Mutating a nanobody against an ATP cone domain-containing protein

The target, from Pseudomonas syringae group genomosp. 7: FERVQLRELMVIKKTGRKVPFNRDKLVRSFEVALRKRPVERDRIERAVSGIVRRLESSGETEISCEQIGLQVLEAMKSLDDVGFVRYAS

The starting nanobody: EVQLVESGGGVVQPGGSLRLSCAASGSTFSESTLAWYRQAPGKQRELVALITADRFTFSADSVKGRFTISRVNAKDTVYLQMNSLRPEDTALYYCYMYYQKGDEGSDYWGQGTLVTVSS

Structure prediction before any mutation:
């Protein structure tokens, strides 16, 4: 069975350090902000997949944690505007 | 335990200004994100503006350039300065506070203050 190989993406922390992108941490961010909100898990997964696709199609191998945060904020606004405020925190 | 009390609502003519206040009690205000939401009759509640603990701000496109959110941590109070008011700004305005510690978050809502913009 062949698996689609994901492009390795590095995240630039505020300190300048680089760490590998972690999809599970992204999912966790949505879950925390959307706790007790009426947003289905499938919508969260689709939003995360959309962010990943946009990041991969940018052609960049490195992205700042702030740029990832902006992508999450944009997706969260369409999902739930209370989750949006929670994430901006 | 945390209580949010809004004030400053009222009736104003189009083009007028109002300043909303929201005072928090028993809170971790300085570490929290504050926001204003509004709900017009027959419509869903919508985010108007937010301000984070480190003072990052966001405003909805419908109010950008007209409404300004601010906070005074020494008074545990968040404000919404509303300028150039329009009839469509008529709504019940709610204060919201979100405090996160680790993976735990607490959210608090005020009871709302009514703003009426009538021609």
């Amino acid at each position: 069975f062949e698996r689609v190989q994901l492009r390795e993406l590095m995240v630039i922390k505020k300190t300048g350090r680089k760490v590998p992108f972690n999809r599970d941490k992204l999912v966790r961010s949505f879950e925390v902000a959307l706790r007790k909100r009426p947003v289905e898990r499938d919508r969260i997964e689709r939003a995360v997949s959309g962010i990943v696709r946009r990041l991969e199609s940018s052609g960049e191998t490195e992205i700042s944690c702030e740029q990832i945060g902006l992508q999450v904020l944009e997706a969260m606004k369409s999902l739930d505007d209370v989750g949006f405020v929670r994430y901006a925190s | 335990e945390v209580q949010l009390v809004e004030s400053g609502g009222g009736v104003v003519q189009p083009g007028g200004s109002l300043r909303l206040s929201c005072a928090a009690s028993g809170s971790t205000f300085s570490e929290s994100t504050l926001a204003w939401y509004r709900q017009a009759p027959g419509k869903q509640r919508e985010l108007v503006a937010l301000i984070t603990a480190d003072r990052f701000t966001f405003s909805a496109d419908s109010v950008k350039g007209r409404f300004t959110i601010s906070r005074v941590n020494a008074k545990d109070t968040v404000y919404l300065q509303m300028n150039s008011l329009r009839p469509e700004d008529t709504a019940l305005y709610y204060c919201y506070m979100y405090y996160q510690k680790g993976d735990e978050g607490s959210d608090y809502w005020g009871q709302g203050t009514l703003v009426t913009v009538s021609s």

The site is largely helical. Target Val82, Phe84 and Val85 form a hydrophobic patch, covered by binder residues including Leu47, Leu50 and Tyr96. Target Arg28, Arg35 and Arg86 pair with Asp103, Glu104 and Asp107 in the binder's CDR3 loop. Numbering is sequential along each chain, not by an antibody scheme.

Every structure and outcome here is a computational prediction, not a measurement. Each variant is made from, and compared with, the template, meaning the best design so far.

Q: What do p.Thr33Asn in CDR1 and p.Phe58Tyr in CDR2 do?

A: The variant scores far above the start and becomes the template. Residue 33 trades a hydrogen bond to target Ser89 for one to the target's Val85 backbone. Tyr58 still lies against target Lys77 and Phe84, and its hydroxyl adds a hydrogen bond to the lysine. Either mutation could carry the gain.

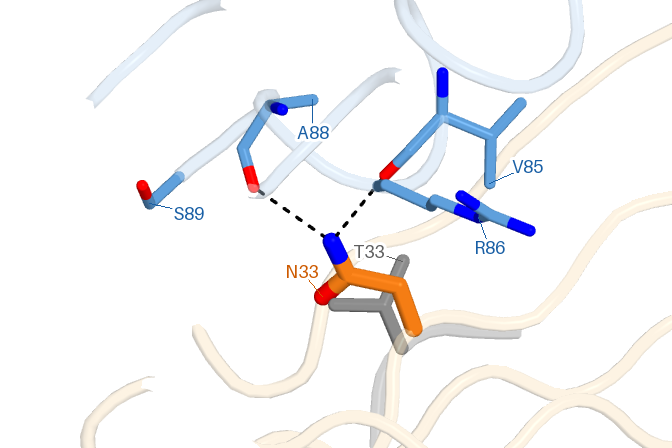
Binder p.Thr33Asn, old side chain gray and new orange, with target Val85 and Ser89 in blue. Only one of the repeated predictions is pictured each time, with dashes for its possible hydrogen bonds; the text goes by what most predictions agree on, which may be fewer bonds.

Q: What about p.Tyr58Glu with the CDR3 mutations p.Tyr98Ile and p.Asp103Met?

A: They are predicted to be severely damaging. The complex cannot be modelled reliably, perhaps because the rings resting on target Lys77, Phe84 and Arg86 are gone.

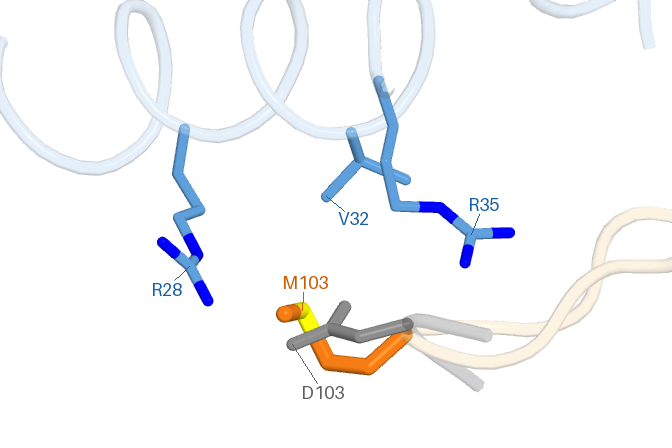
Binder p.Asp103Met with target Arg28, Val32 and Arg35.

Q: How do p.Tyr98Asp and p.Asp107Gly fare?

A: They badly underperform in silico, leaving no dependable pose. Both original residues contact target Arg86, and glycine cannot replace the salt bridge made by Asp107.

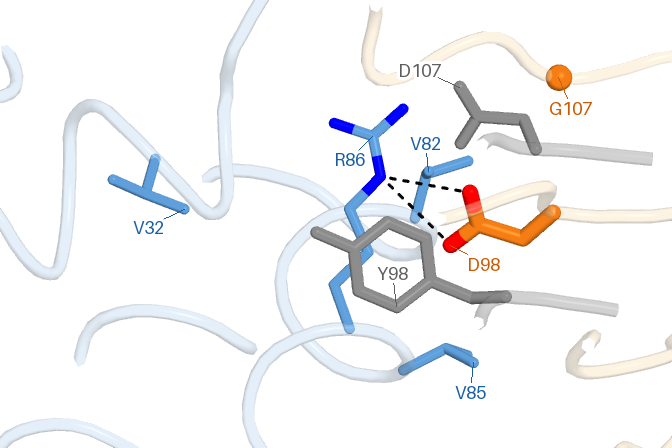
Binder p.Tyr98Asp and p.Asp107Gly with target Val85 and Arg86.

Q: And p.Tyr98Glu with p.Asp103Glu?

A: This pair scores far below the template, and its placement is uncertain. Replacing the ring against target Arg86 with an acid is the more drastic change, and so the likelier cause.

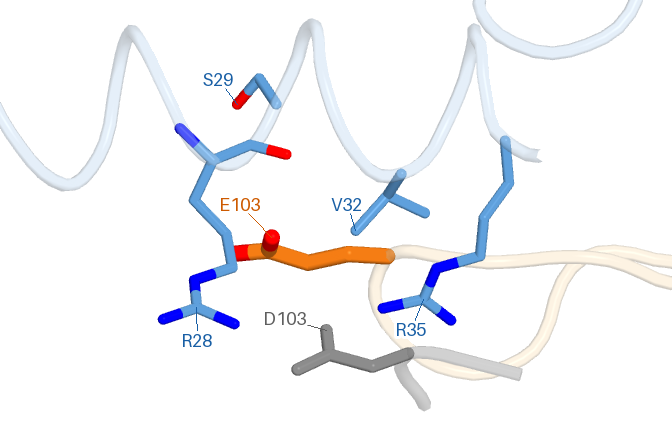
Binder p.Asp103Glu, overlaid on the template's pose, with target Arg28, Val32 and Arg35.

Q: What follows from p.Tyr96Phe, p.Tyr98Thr and p.Asp103Glu?

A: The set is predicted to be advantageous and is carried forward. Phe96 loses a hydrogen bond to target Arg86 but still covers target Val82 and Val85. Thr98 touches target Val85 as well as Arg86. The longer Glu103 forms a salt bridge to target Arg28, which the template's Asp103 no longer makes. Since the previous variant also has Glu103, suspicion there falls further on Glu98.

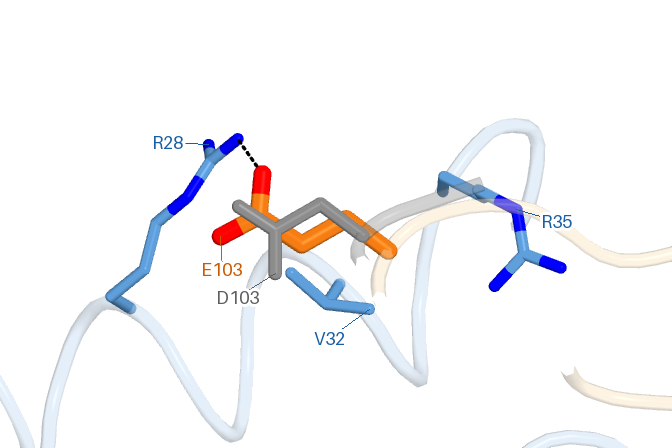
Binder p.Asp103Glu with target Arg28, Val32 and Arg35.

Q: How do p.Asn33Tyr and p.Asp107Glu compare?

A: They are predicted to destabilize the complex greatly, and no trustworthy pose emerges. Asn33 hydrogen-bonds to the target backbone at Val85 and Ala88, where tyrosine may be too bulky. A longer acid at 107 might also misalign the bridge to target Arg86.

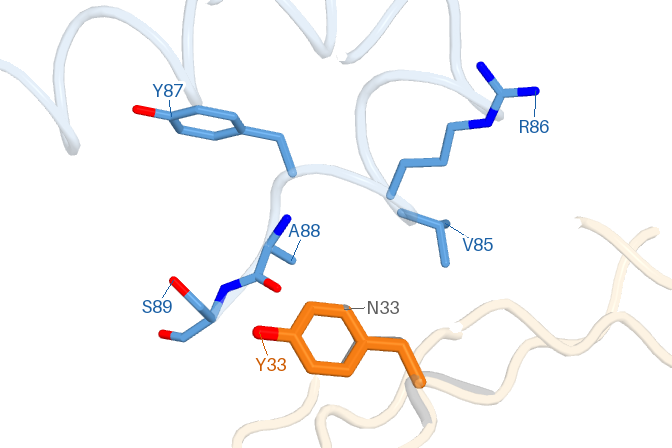
Binder p.Asn33Tyr, overlaid on the template's pose, with target Val85 and Ala88.

Q: What is the effect of p.Thr98Ala, p.Gln100Tyr and p.Glu103Val in CDR3?

A: The variant scores far below the template. Ala98 loses touch with target Val85, Tyr100 hydrogen-bonds to target Arg86 instead of Arg35, and Val103 still meets target Val32 but cannot pair with Arg28. Lost packing and charge plausibly outweigh the new bonds.

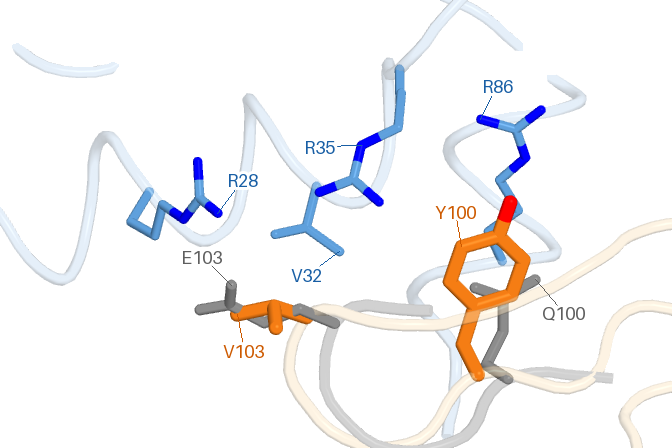
Binder p.Glu103Val and p.Gln100Tyr with target Arg28, Arg35 and Arg86.

Q: What about p.Phe96Tyr, p.Gln100Arg and p.Glu104Lys?

A: They underperform in silico. Tyr96 regains its hydrogen bond to target Arg86, but Arg100 loses glutamine's contacts with target Arg35 and Arg86, while residue 104 stays peripheral. Added positive charge probably suits this arginine-rich surface poorly.

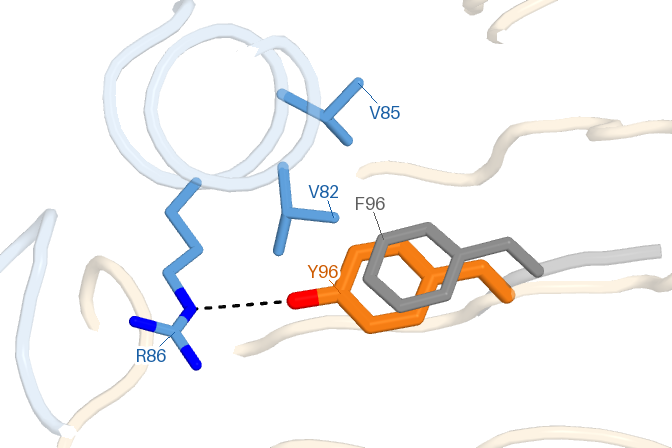
Binder p.Phe96Tyr with target Val82, Val85 and Arg86.

Q: And p.Phe96Tyr with p.Glu103Asp and p.Glu104Ile?

A: This combination is predicted to be damaging. Tyr96 covers the same valines and residue 104 still only grazes target Arg35. The clearest loss is at 103, where the shorter acid lets go of target Arg28 and Val32.

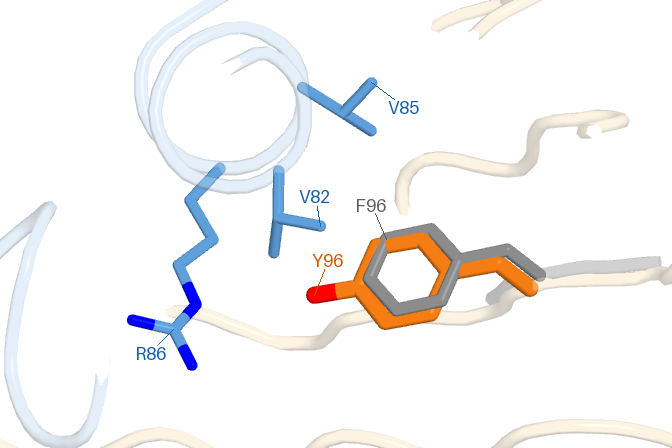
Binder p.Phe96Tyr beside target Val82, Val85 and Arg86.

Q: How do p.Thr98Asp and p.Gln100Trp fare?

A: They score far below the template, without a reliable pose. Aspartate would put charge beside hydrophobic target Val85, and tryptophan may not fit where glutamine bonds to target Arg35.

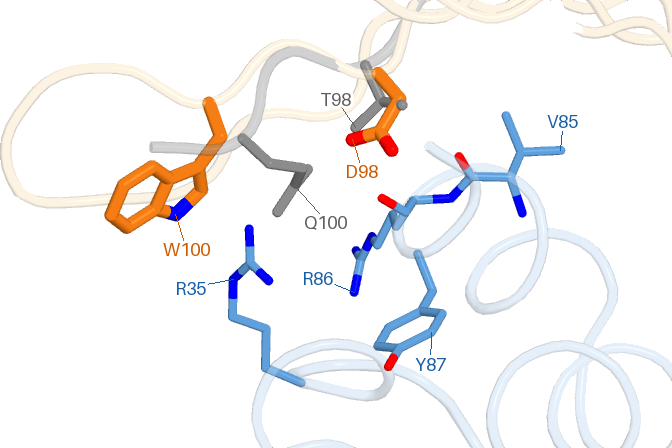
Binder p.Gln100Trp and p.Thr98Asp, overlaid on the template's pose, with target Arg35, Val85 and Arg86.

Q: What do p.Asp54Ser in CDR2 and p.Gly105Tyr in CDR3 do?

A: They are predicted to stabilize the complex, and both join the template. Where glycine only brushes target Arg35, Tyr105 rests on target Val32 and Arg86. Residue 54 stays marginal, so the ring is the likelier contributor, though it is not tested alone. Binder Glu103 also gains a salt bridge to target Arg35.

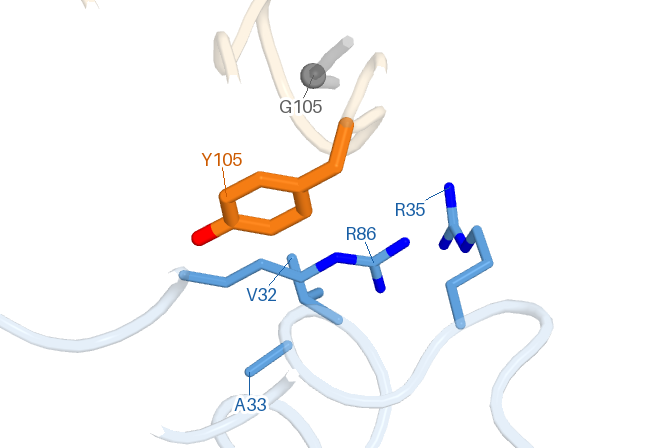
Binder p.Gly105Tyr with target Val32, Arg35 and Arg86.

Q: What follows from p.Leu50Asp in CDR2 with p.Glu103Asp?

A: The pair is predicted to be tolerated, scoring about level, and the template stays. Asp50 keeps target Val85 but loses Phe84 and Ala88. Asp103 keeps the salt bridge to target Arg28 but not to Arg35. The contacts do not explain why these losses cost so little.

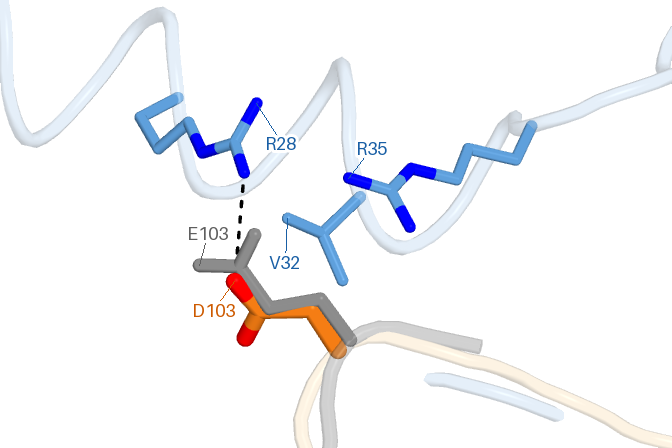
Binder p.Glu103Asp with target Arg28, Val32 and Arg35.

Q: How do p.Thr98Gln, p.Glu103Leu and p.Asp107Tyr compare?

A: They underperform severely in silico and yield no credible pose. A likely reason is the removal of the acids that pair with target Arg28, Arg35 and Arg86.

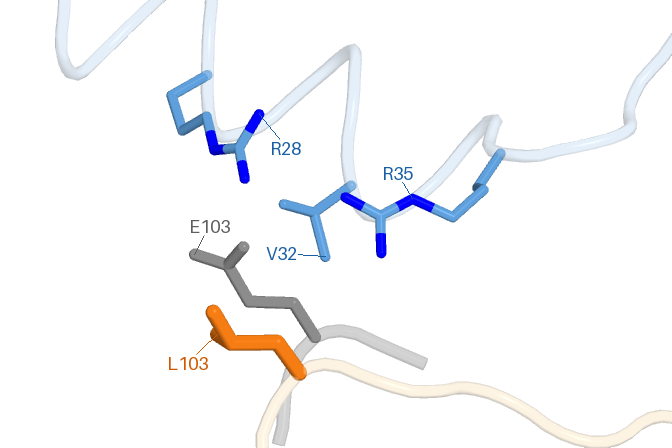
Binder p.Glu103Leu, overlaid on the template's pose, with target Arg28, Val32 and Arg35.

Q: What about p.Leu50Phe, p.Glu104Arg and p.Tyr105Glu?

A: These are predicted to be highly damaging. Phe50 keeps leucine's partners, and Arg104 finds no lasting one. Glu105 gains salt bridges to target Arg35 and Lys36 but leaves Val32, suggesting that extra ion pairs may not make up for the ring's packing.

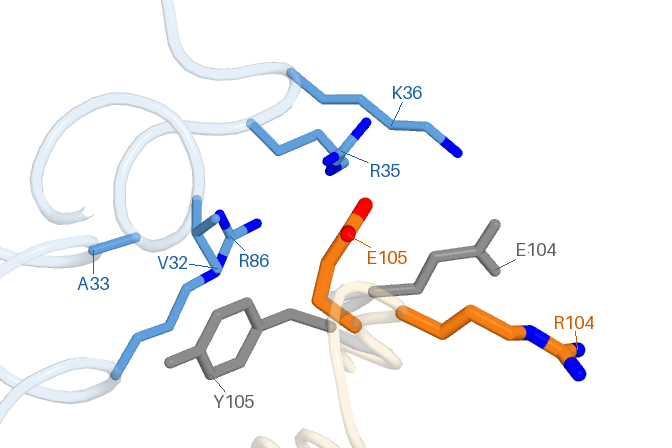
Binder p.Tyr105Glu and p.Glu104Arg with target Val32, Arg35 and Lys36.

Q: What is the effect of p.Phe56Trp and p.Tyr58Phe in CDR2, with p.Glu103Asp?

A: The variant scores about the same as the template, which is retained. Trp56 keeps the contact with target Ala88, and Phe58 those with target Lys77 and Phe84. Asp103 loses the salt bridges but holds target Val32 and a hydrogen bond to Arg35, so those bridges seem dispensable here.

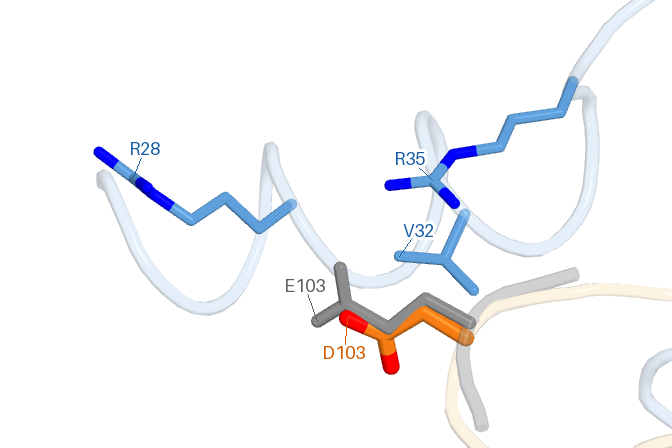
Binder p.Glu103Asp beside target Arg28, Val32 and Arg35.

Q: How do p.Leu50Tyr and p.Asp107Tyr fare?

A: They score far below the template. The nanobody adopts a different pose, with Tyr50 on target Gln71 and Tyr107 on target Ser57. Losing the bridge to target Arg86, or crowding the hydrophobic patch, may displace it.

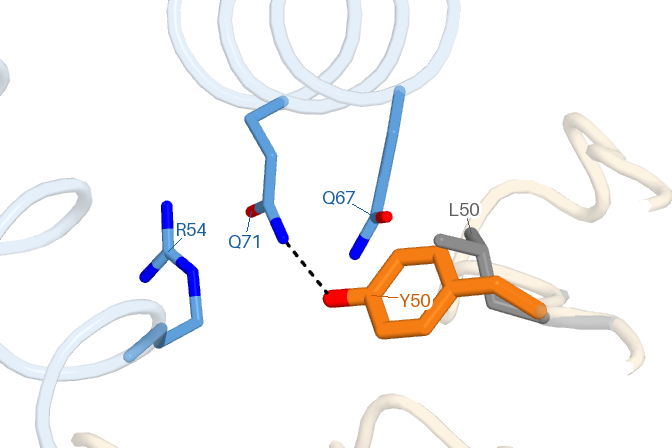
Binder p.Leu50Tyr, with the old binder overlaid on the new pose, near target Arg54, Gln67 and Gln71.

The best design scores far above the start and has a confidently predicted interface. It carries p.Thr33Asn, p.Asp54Ser, p.Phe58Tyr, p.Tyr96Phe, p.Tyr98Thr, p.Asp103Glu and p.Gly105Tyr.

Its sequence: EVQLVESGGGVVQPGGSLRLSCAASGSTFSESNLAWYRQAPGKQRELVALITASRFTYSADSVKGRFTISRVNAKDTVYLQMNSLRPEDTALYYCFMTYQKGEEYSDYWGQGTLVTVSS

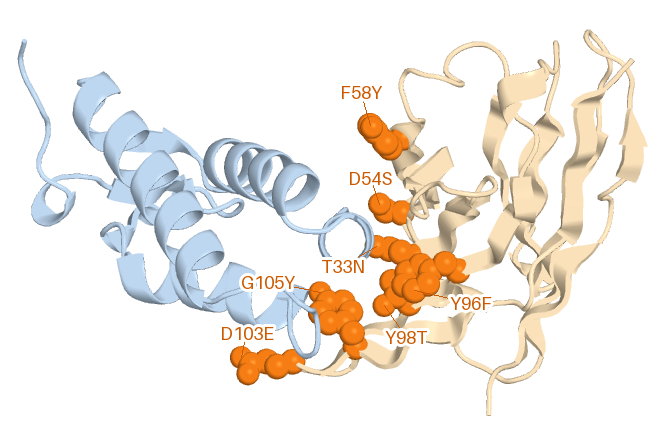
The final complex, target pale blue and binder pale orange, with side chains that differ from the start as orange spheres.

The predictions favor a binder that covers target Val82, Phe84 and Val85 with nonpolar surface, here from Leu47, Leu50, Phe96, Trp109 and a ring at 58, although position 50 can accept aspartate. They also favor Asn33 against the target backbone, a compact threonine at 98, and tyrosine at 105 against target Val32 and Arg86.

For the target's arginines, they favor acids on the binder: aspartate at 107, and glutamate at 103, or aspartate there in some settings. Every variant that replaces Asp107 scores far lower. Also disfavored are acids at 98, hydrophobic residues at 103, bulky replacements at 33 or 100, and added positive charge in CDR3. Because the mutations always come in groups, each of these preferences remains an inference.